Target, late embryogenesis abundant protein group 2 from flowering plants: MCFLQSLVVNNFYVGEGSDSSGVPTKMLTLNGSLRMSVYNPATIFGIHVSSTPINLVYSEIPIATGQLKKYYQPRKSHRTVSMIIEGNKVPLYGAGSSLTFAQTGIVIPLTLKFEIRSRGNVVGKLVRTKHRRQISCPLVIDSSSSKPIKFKKNTCTYD

Starting design, a 90-residue minibinder: SEEEEEERRHRFLFRIAIRNTRRRLRSARRFLRRAARGGGPGRSARRRRRILRAIAAEYIAVFRSPKVRERFPEESRELLRALRALRAAL

Predicted complex (target, then binder):
Amino acid sequence: MCFLQSLVVNNFYVGEGSDSSGVPTKMLTLNGSLRMSVYNPATIFGIHVSSTPINLVYSEIPIATGQLKKYYQPRKSHRTVSMIIEGNKVPLYGAGSSLTFAQTGIVIPLTLKFEIRSRGNVVGKLVRTKHRRQISCPLVIDSSSSKPIKFKKNTCTYD
Amino acid sequence: SEEEEEERRHRFLFRIAIRNTRRRLRSARRFLRRAARGGGPGRSARRRRRILRAIAAEYIAVFRSPKVRERFPEESRELLRALRALRAAL
């Protein structure tokens, strides 16, 4: 069982630039720290927890990416895991024109997307258990705010 | 090579940009049809038109770039034509 806790934005910048081929475009740089909680409710086995790349998506553009390091979660245990989500000078190719500029900064609506996976074996058996869950969390980053973005229970979809 | 991977990444992002532009054009055309049915322009409609003009200018700058036109010649021609028509209608 997995629940997103918070995203702390460490760095966020949007500016004019060009990609490596000279195409003029707004470029986005973002670095954030994502926290989530994982609970293994199984009474008799541990699980190996992994994920697909964790993407922050703006207008279908993966502007920042992180990776959950695969790890072992013991039976009946809770663990908080953290990872860096980052993108450096990501070209928006026109999508930046839709960004909302507040008086003091930039407001950007994003979606956090990934699939969390778990795999476990029943002790002394060849039976394997696999579980996958698609996670999708809408959020908004305001460059004028340093407050952590918290994920309320009903903010994310866990399918 | 590192240059080949960067080129592959740029092509991937450009395909997203093409899809986003088409979606944006559909939304903008829908807005213009509603504005035409709703009578004269209000303050909200004038602000929306101004925003759409800025958006069109940014997409035009991308698709008129020589590298984009070289790699996506048919898509660039299509989208530039549509974006310029949108700008003229705004």

The site spans strands, loops and a helical stretch of the target. The binder's first helix lies against target residues S59 to P62 and Y93, its second meets the target's K26, G94 and S97, and its third reaches the target's S21 and V23. All structures and changes in binding described here are computed predictions, not measurements.

## Mutant 1: I16A

Replacing I16 with alanine gives an inferior score. In the first helix, isoleucine rests against the target's E60 and I61, whereas alanine makes no lasting contact, probably because it is too short. The binder's H10 also loses the target's D19.

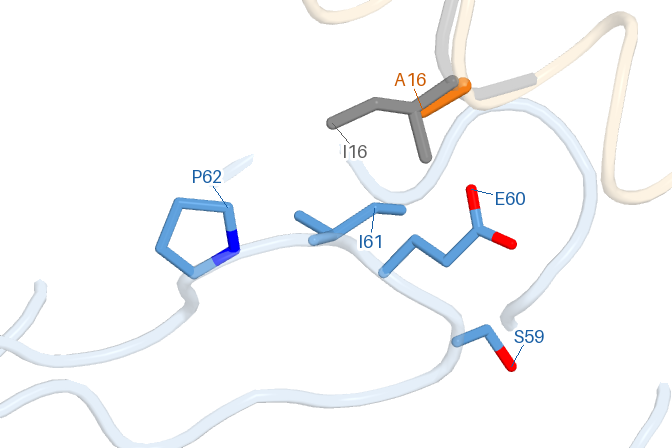
I16A beside target residues S59 to P62, with the old side chain gray, the new one orange and the target's residues blue. Here and below, any dashes link polar atoms that lie close in one sampled model; the description keeps to bonds found in a majority of the models.

## Mutant 2: R9V and S65F

With R9V and S65F, the design is inferior by the score. R9 only grazes the target's V90 and P91, while S65, in a loop, sits against the target's V23. Phenylalanine may crowd that spot, but the mutant has no reliably predicted placement, and neither replacement is tested alone.

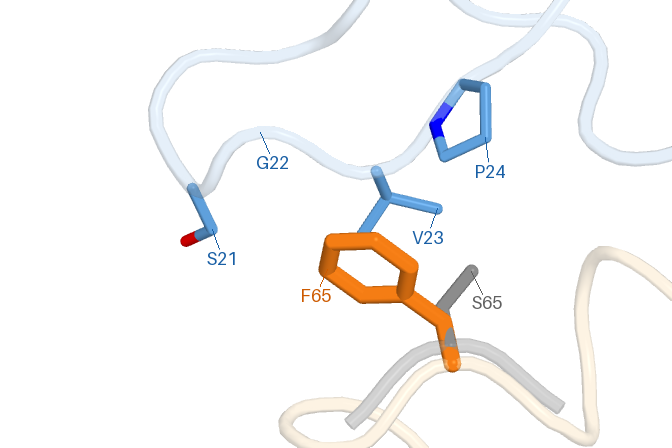
S65F near target residues S21 to P24.

## Mutant 3: F14A and Y59Q

F14A combined with Y59Q is far inferior. F14 covers the target's V23 and Y93, and Y59 lies on the target's G94. Removing both rings plausibly strips away too much packing surface, though the new binding position is uncertain.

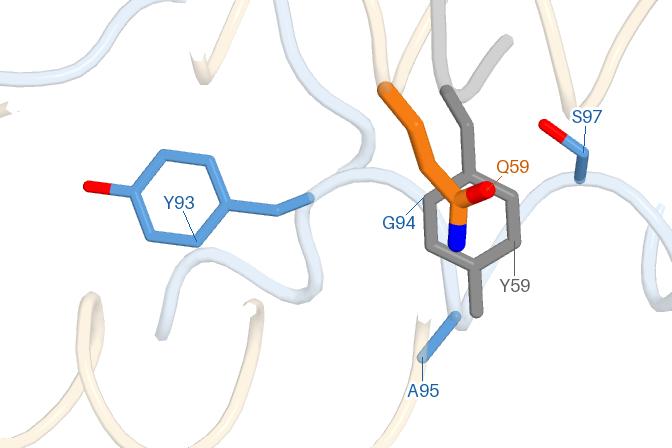
Y59Q with target residues Y93, G94, A95 and S97.

## Mutant 4: A17W

A17W scores as greatly inferior. This first-helix alanine just brushes the target's Y93. No dependable arrangement emerges with tryptophan, which suggests that the gap cannot hold so large a ring.

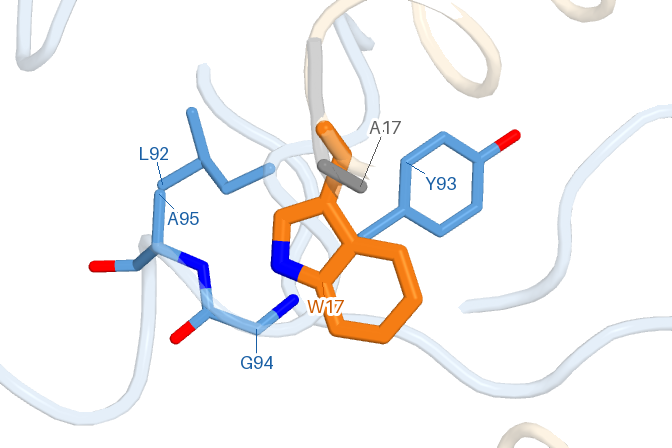
A17W alongside target residues L92 to A95.

## Mutant 5: L13K and F14Y

The pair L13K and F14Y is inferior by the score. L13 touches the target's P91 and Y93, and F14 the target's V23 and Y93. Adding a charge and a hydroxyl may suit this largely nonpolar patch poorly, but the mutant's contacts cannot be trusted.

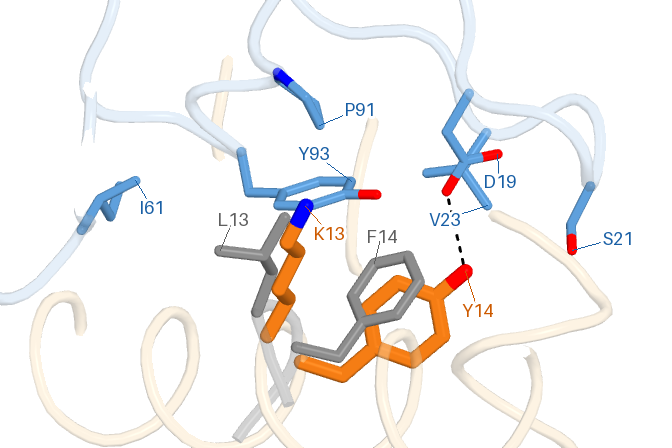
L13K and F14Y near target residues V23, P91 and Y93.

## Mutant 6: F12M and N20Q

Making F12M and N20Q together yields a much inferior design. F12 leans on the target's P62, and N20 hydrogen-bonds to the backbone of the target's S59. Losing the ring or lengthening the amide could each disturb the fit, and the mutant's placement is too uncertain to tell.

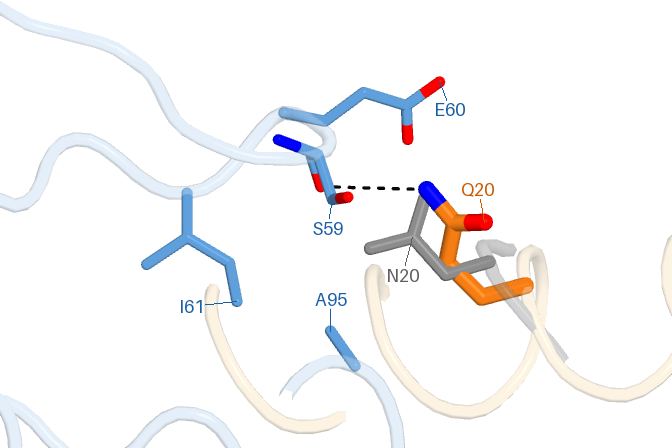
N20Q next to target residues S59, E60 and I61.

## Mutant 7: E7S

E7S leaves the score essentially unchanged. Neither glutamate nor serine keeps a contact with the target from this early part of the first helix. The starting design remains the best so far.

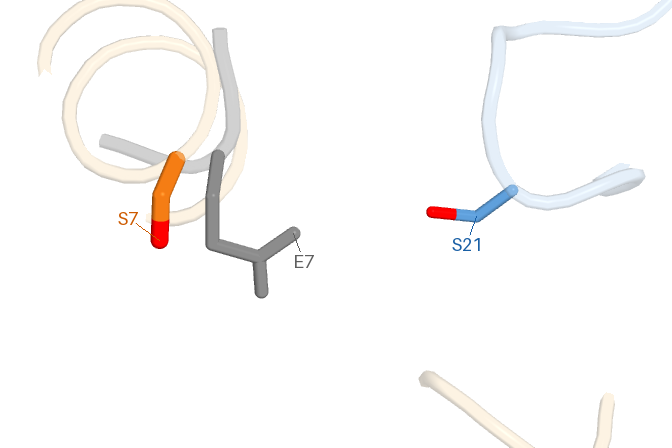
E7S with target residue S21.

## Mutant 8: K67Y

K67Y is far superior by the score. Lysine in the third helix touches the target's S21, while tyrosine reaches both S21 and V23, probably because its ring offers a broader packing surface. Elsewhere, the binder's E58 no longer sits close to the like-charged target E16, and the binder's H10 loses the target's D19. This becomes the best design so far.

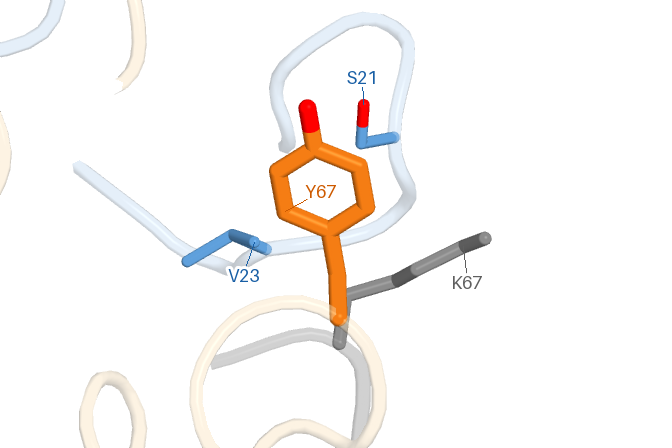
K67Y beside target residues S21 and V23.

## Mutant 9: F12H and E58K

Against the K67Y design, F12H with E58K is far inferior. E58, in the second helix, forms a salt bridge with the target's K26 and a hydrogen bond to the backbone of the target's S97. Lysine would bring like charges together, while histidine makes the partner of the target's P62 more polar. Either could hurt, and no convincing complex is predicted.

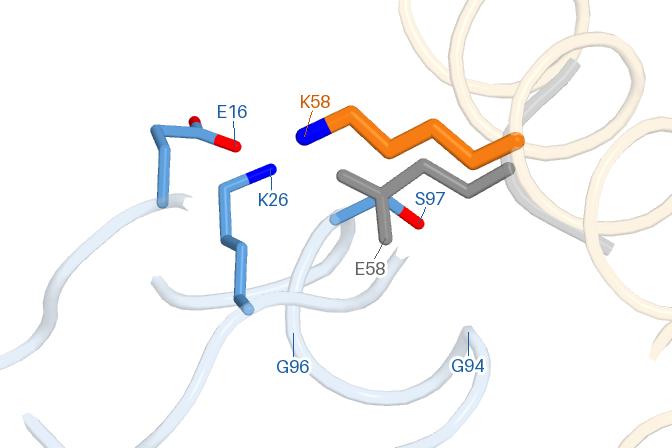
E58K, overlaid on the earlier design's pose, with target residues E16, K26 and S97.

## Mutant 10: L13I and E58F

L13I plus E58F produces a greatly inferior score, with no clear binding position. Phenylalanine cannot reproduce the salt bridge or hydrogen bond of E58. Isoleucine, which branches nearer the backbone than leucine, may also fit differently against the target's P91 and Y93.

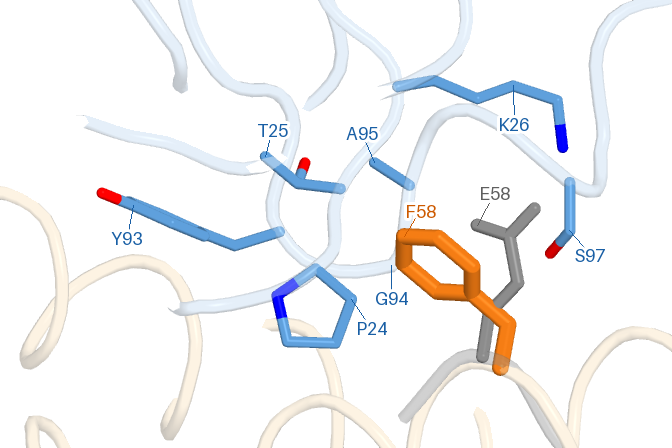
E58F, overlaid on the earlier design's pose, with target residues K26, G94 and S97.

## Mutant 11: R50A and I51L

Together, R50A and I51L are superior by the score. Neither original side chain holds a contact, but both new ones meet the target's F101, a natural partner for nonpolar groups.

The second helix seems to settle differently: A54 gains a backbone hydrogen bond to the target's S97, and E58 now packs against the target's K26 and G96. In exchange, I55 and E58 give up packing on the target's S97, and L13 leaves the target's P91. Both replacements join K67Y in the best design so far, with the credit shared.

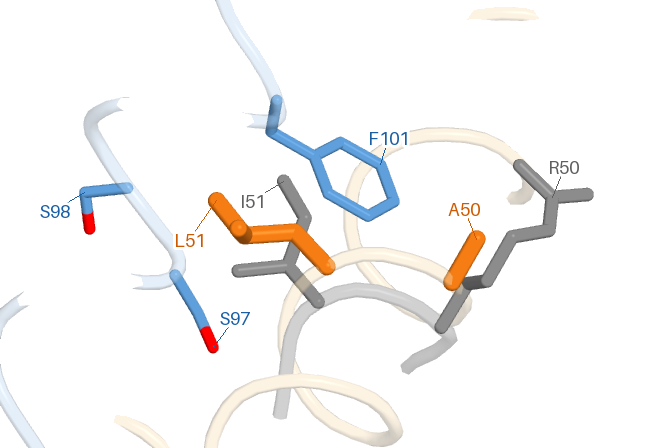
R50A and I51L near target residues S97, S98 and F101.

## Mutant 12: E58S and A61M

The mutant carrying E58S and A61M is much inferior and cannot be placed with confidence. Serine is uncharged and probably too short to link the target's K26 and S97 as E58 does. Methionine also adds bulk where A61 lightly touches the target's P24.

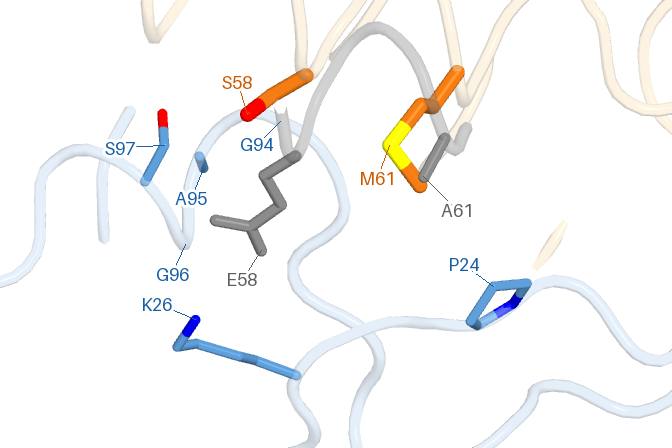
E58S and A61M among target residues P24, K26, G96 and S97.

## Mutant 13: F12H and Y59M

By the score, F12H with Y59M is far inferior. Histidine loses the contact of F12 with the target's P62, while methionine still reaches the target's G94. The lost contact is a plausible cause, although methionine may also be a poorer substitute for tyrosine than it looks.

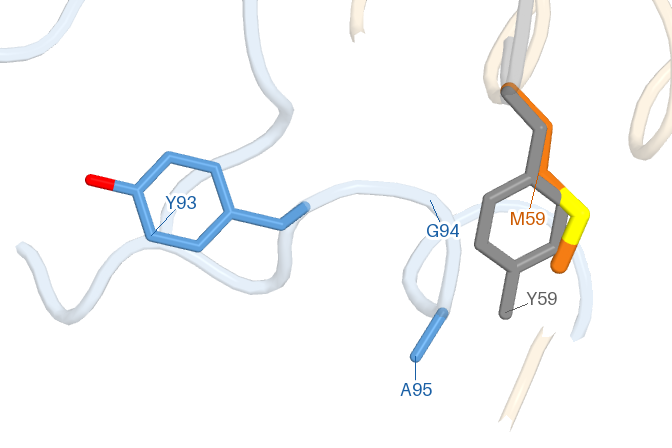
Y59M beside target residues Y93, G94 and A95.

## Mutant 14: I16M

I16M is greatly inferior to the best design so far. Methionine keeps the contact with the target's E60 but loses I61. Since alanine also falls short here, the branched shape of isoleucine seems to matter beyond being hydrophobic.

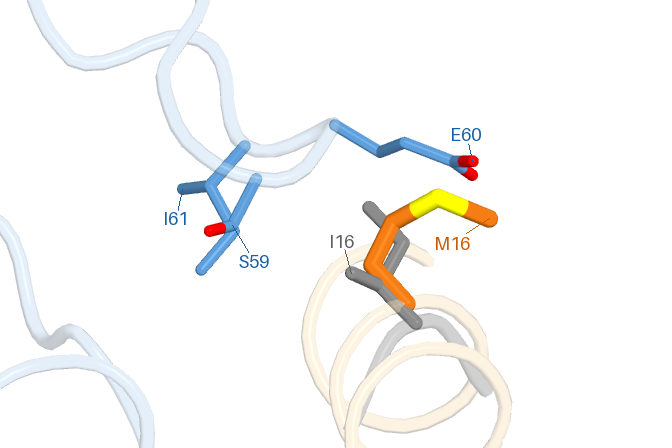
I16M with target residues S59, E60 and I61.

## Mutant 15: N20D and L51H

Introducing N20D and L51H makes the score far inferior, and the complex becomes uncertain. Aspartate lacks the hydrogen-bond donor that N20 can offer the target's S59, and it brings negative charge near the target's E60. Histidine is a more polar neighbor than leucine for the target's F101. Either change could be responsible.

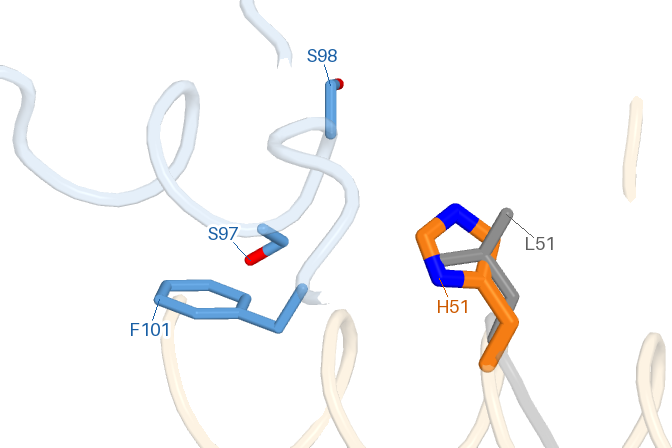
L51H near target residues S97, S98 and F101.

## Mutant 16: T21A and R24E

T21A with R24E gives a superior score. Position 21 of the first helix makes no stable contact before or after. R24 hydrogen-bonds to the target's S98, which glutamate only skims, and the binder's V62 gains packing on the target's V23. These contacts do not clearly explain the gain. Both replacements enter the best design so far.

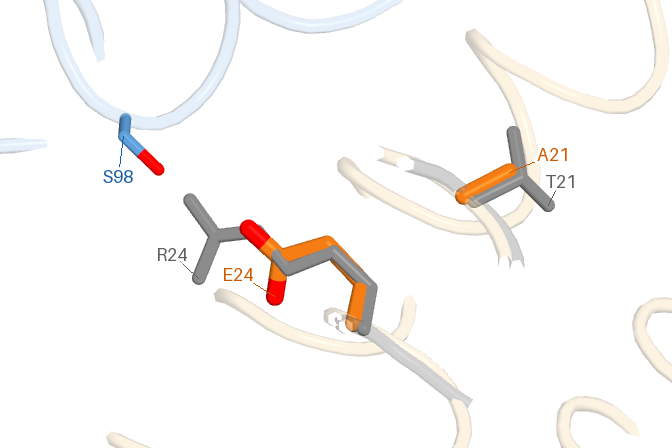
T21A and R24E with target residue S98.

## Mutant 17: F14L and S65A

F14L and S65A together score about level with the best design so far. Leucine keeps the target's Y93 but loses V23, which position 65 still touches as alanine. The binder's H10, L13 and A17 gain contacts with the target's S21, P91 and Y93 respectively, while N20 stops packing on the target's S59. Gains and losses may cancel, and the pair is not kept.

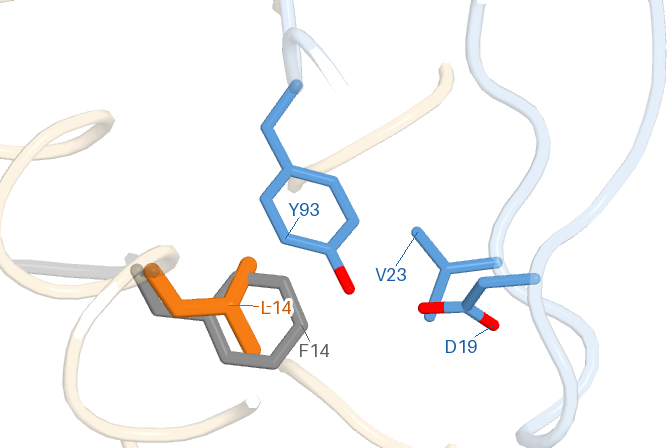
F14L near target residues D19, V23 and Y93.

## What the predictions favor

The best design overall is mutant 16, carrying T21A, R24E, R50A, I51L and K67Y. It is far superior to the start by the score, and its interface is predicted with confidence.

Final sequence: SEEEEEERRHRFLFRIAIRNARRELRSARRFLRRAARGGGPGRSARRRRALLRAIAAEYIAVFRSPYVRERFPEESRELLRALRALRAAL

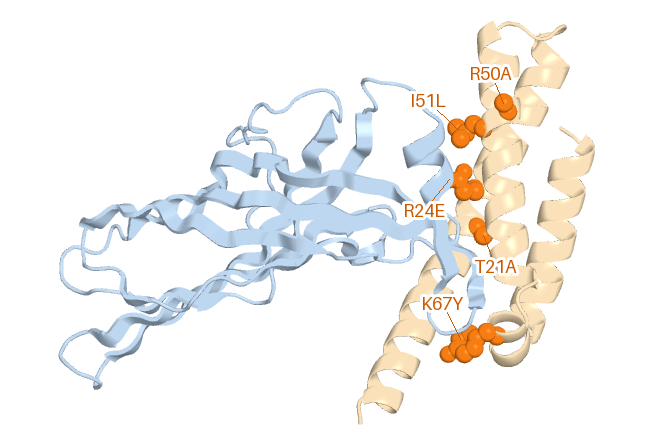
The final complex, with the target pale blue, the binder pale orange and the side chains that differ from the start as orange spheres.

The predictions favor nonpolar coverage of the target's V23 and Y93, supplied by binder residues L13, F14 and V62, with a tyrosine at binder position 67 spanning the target's S21 and V23. They also favor isoleucine at 16 against the target's I61, and the alanine and leucine pair at 50 and 51 against the target's F101. The binder's F12 and Y59 keep their rings on the target's P62 and G94, though neither is tested alone.

Around this packing, the modelled polar anchors are the binder's E58 with the target's K26 and S97, its N20 with the target's S59, and its R19 and R23 with the target's E60.

The predictions argue against a large ring at binder position 17 and against alanine or methionine at 16. On the weaker evidence of paired replacements, they also discourage changing F12, N20 or E58, adding bulk at 61 or 65, and putting polar groups at 13, 14 or 51.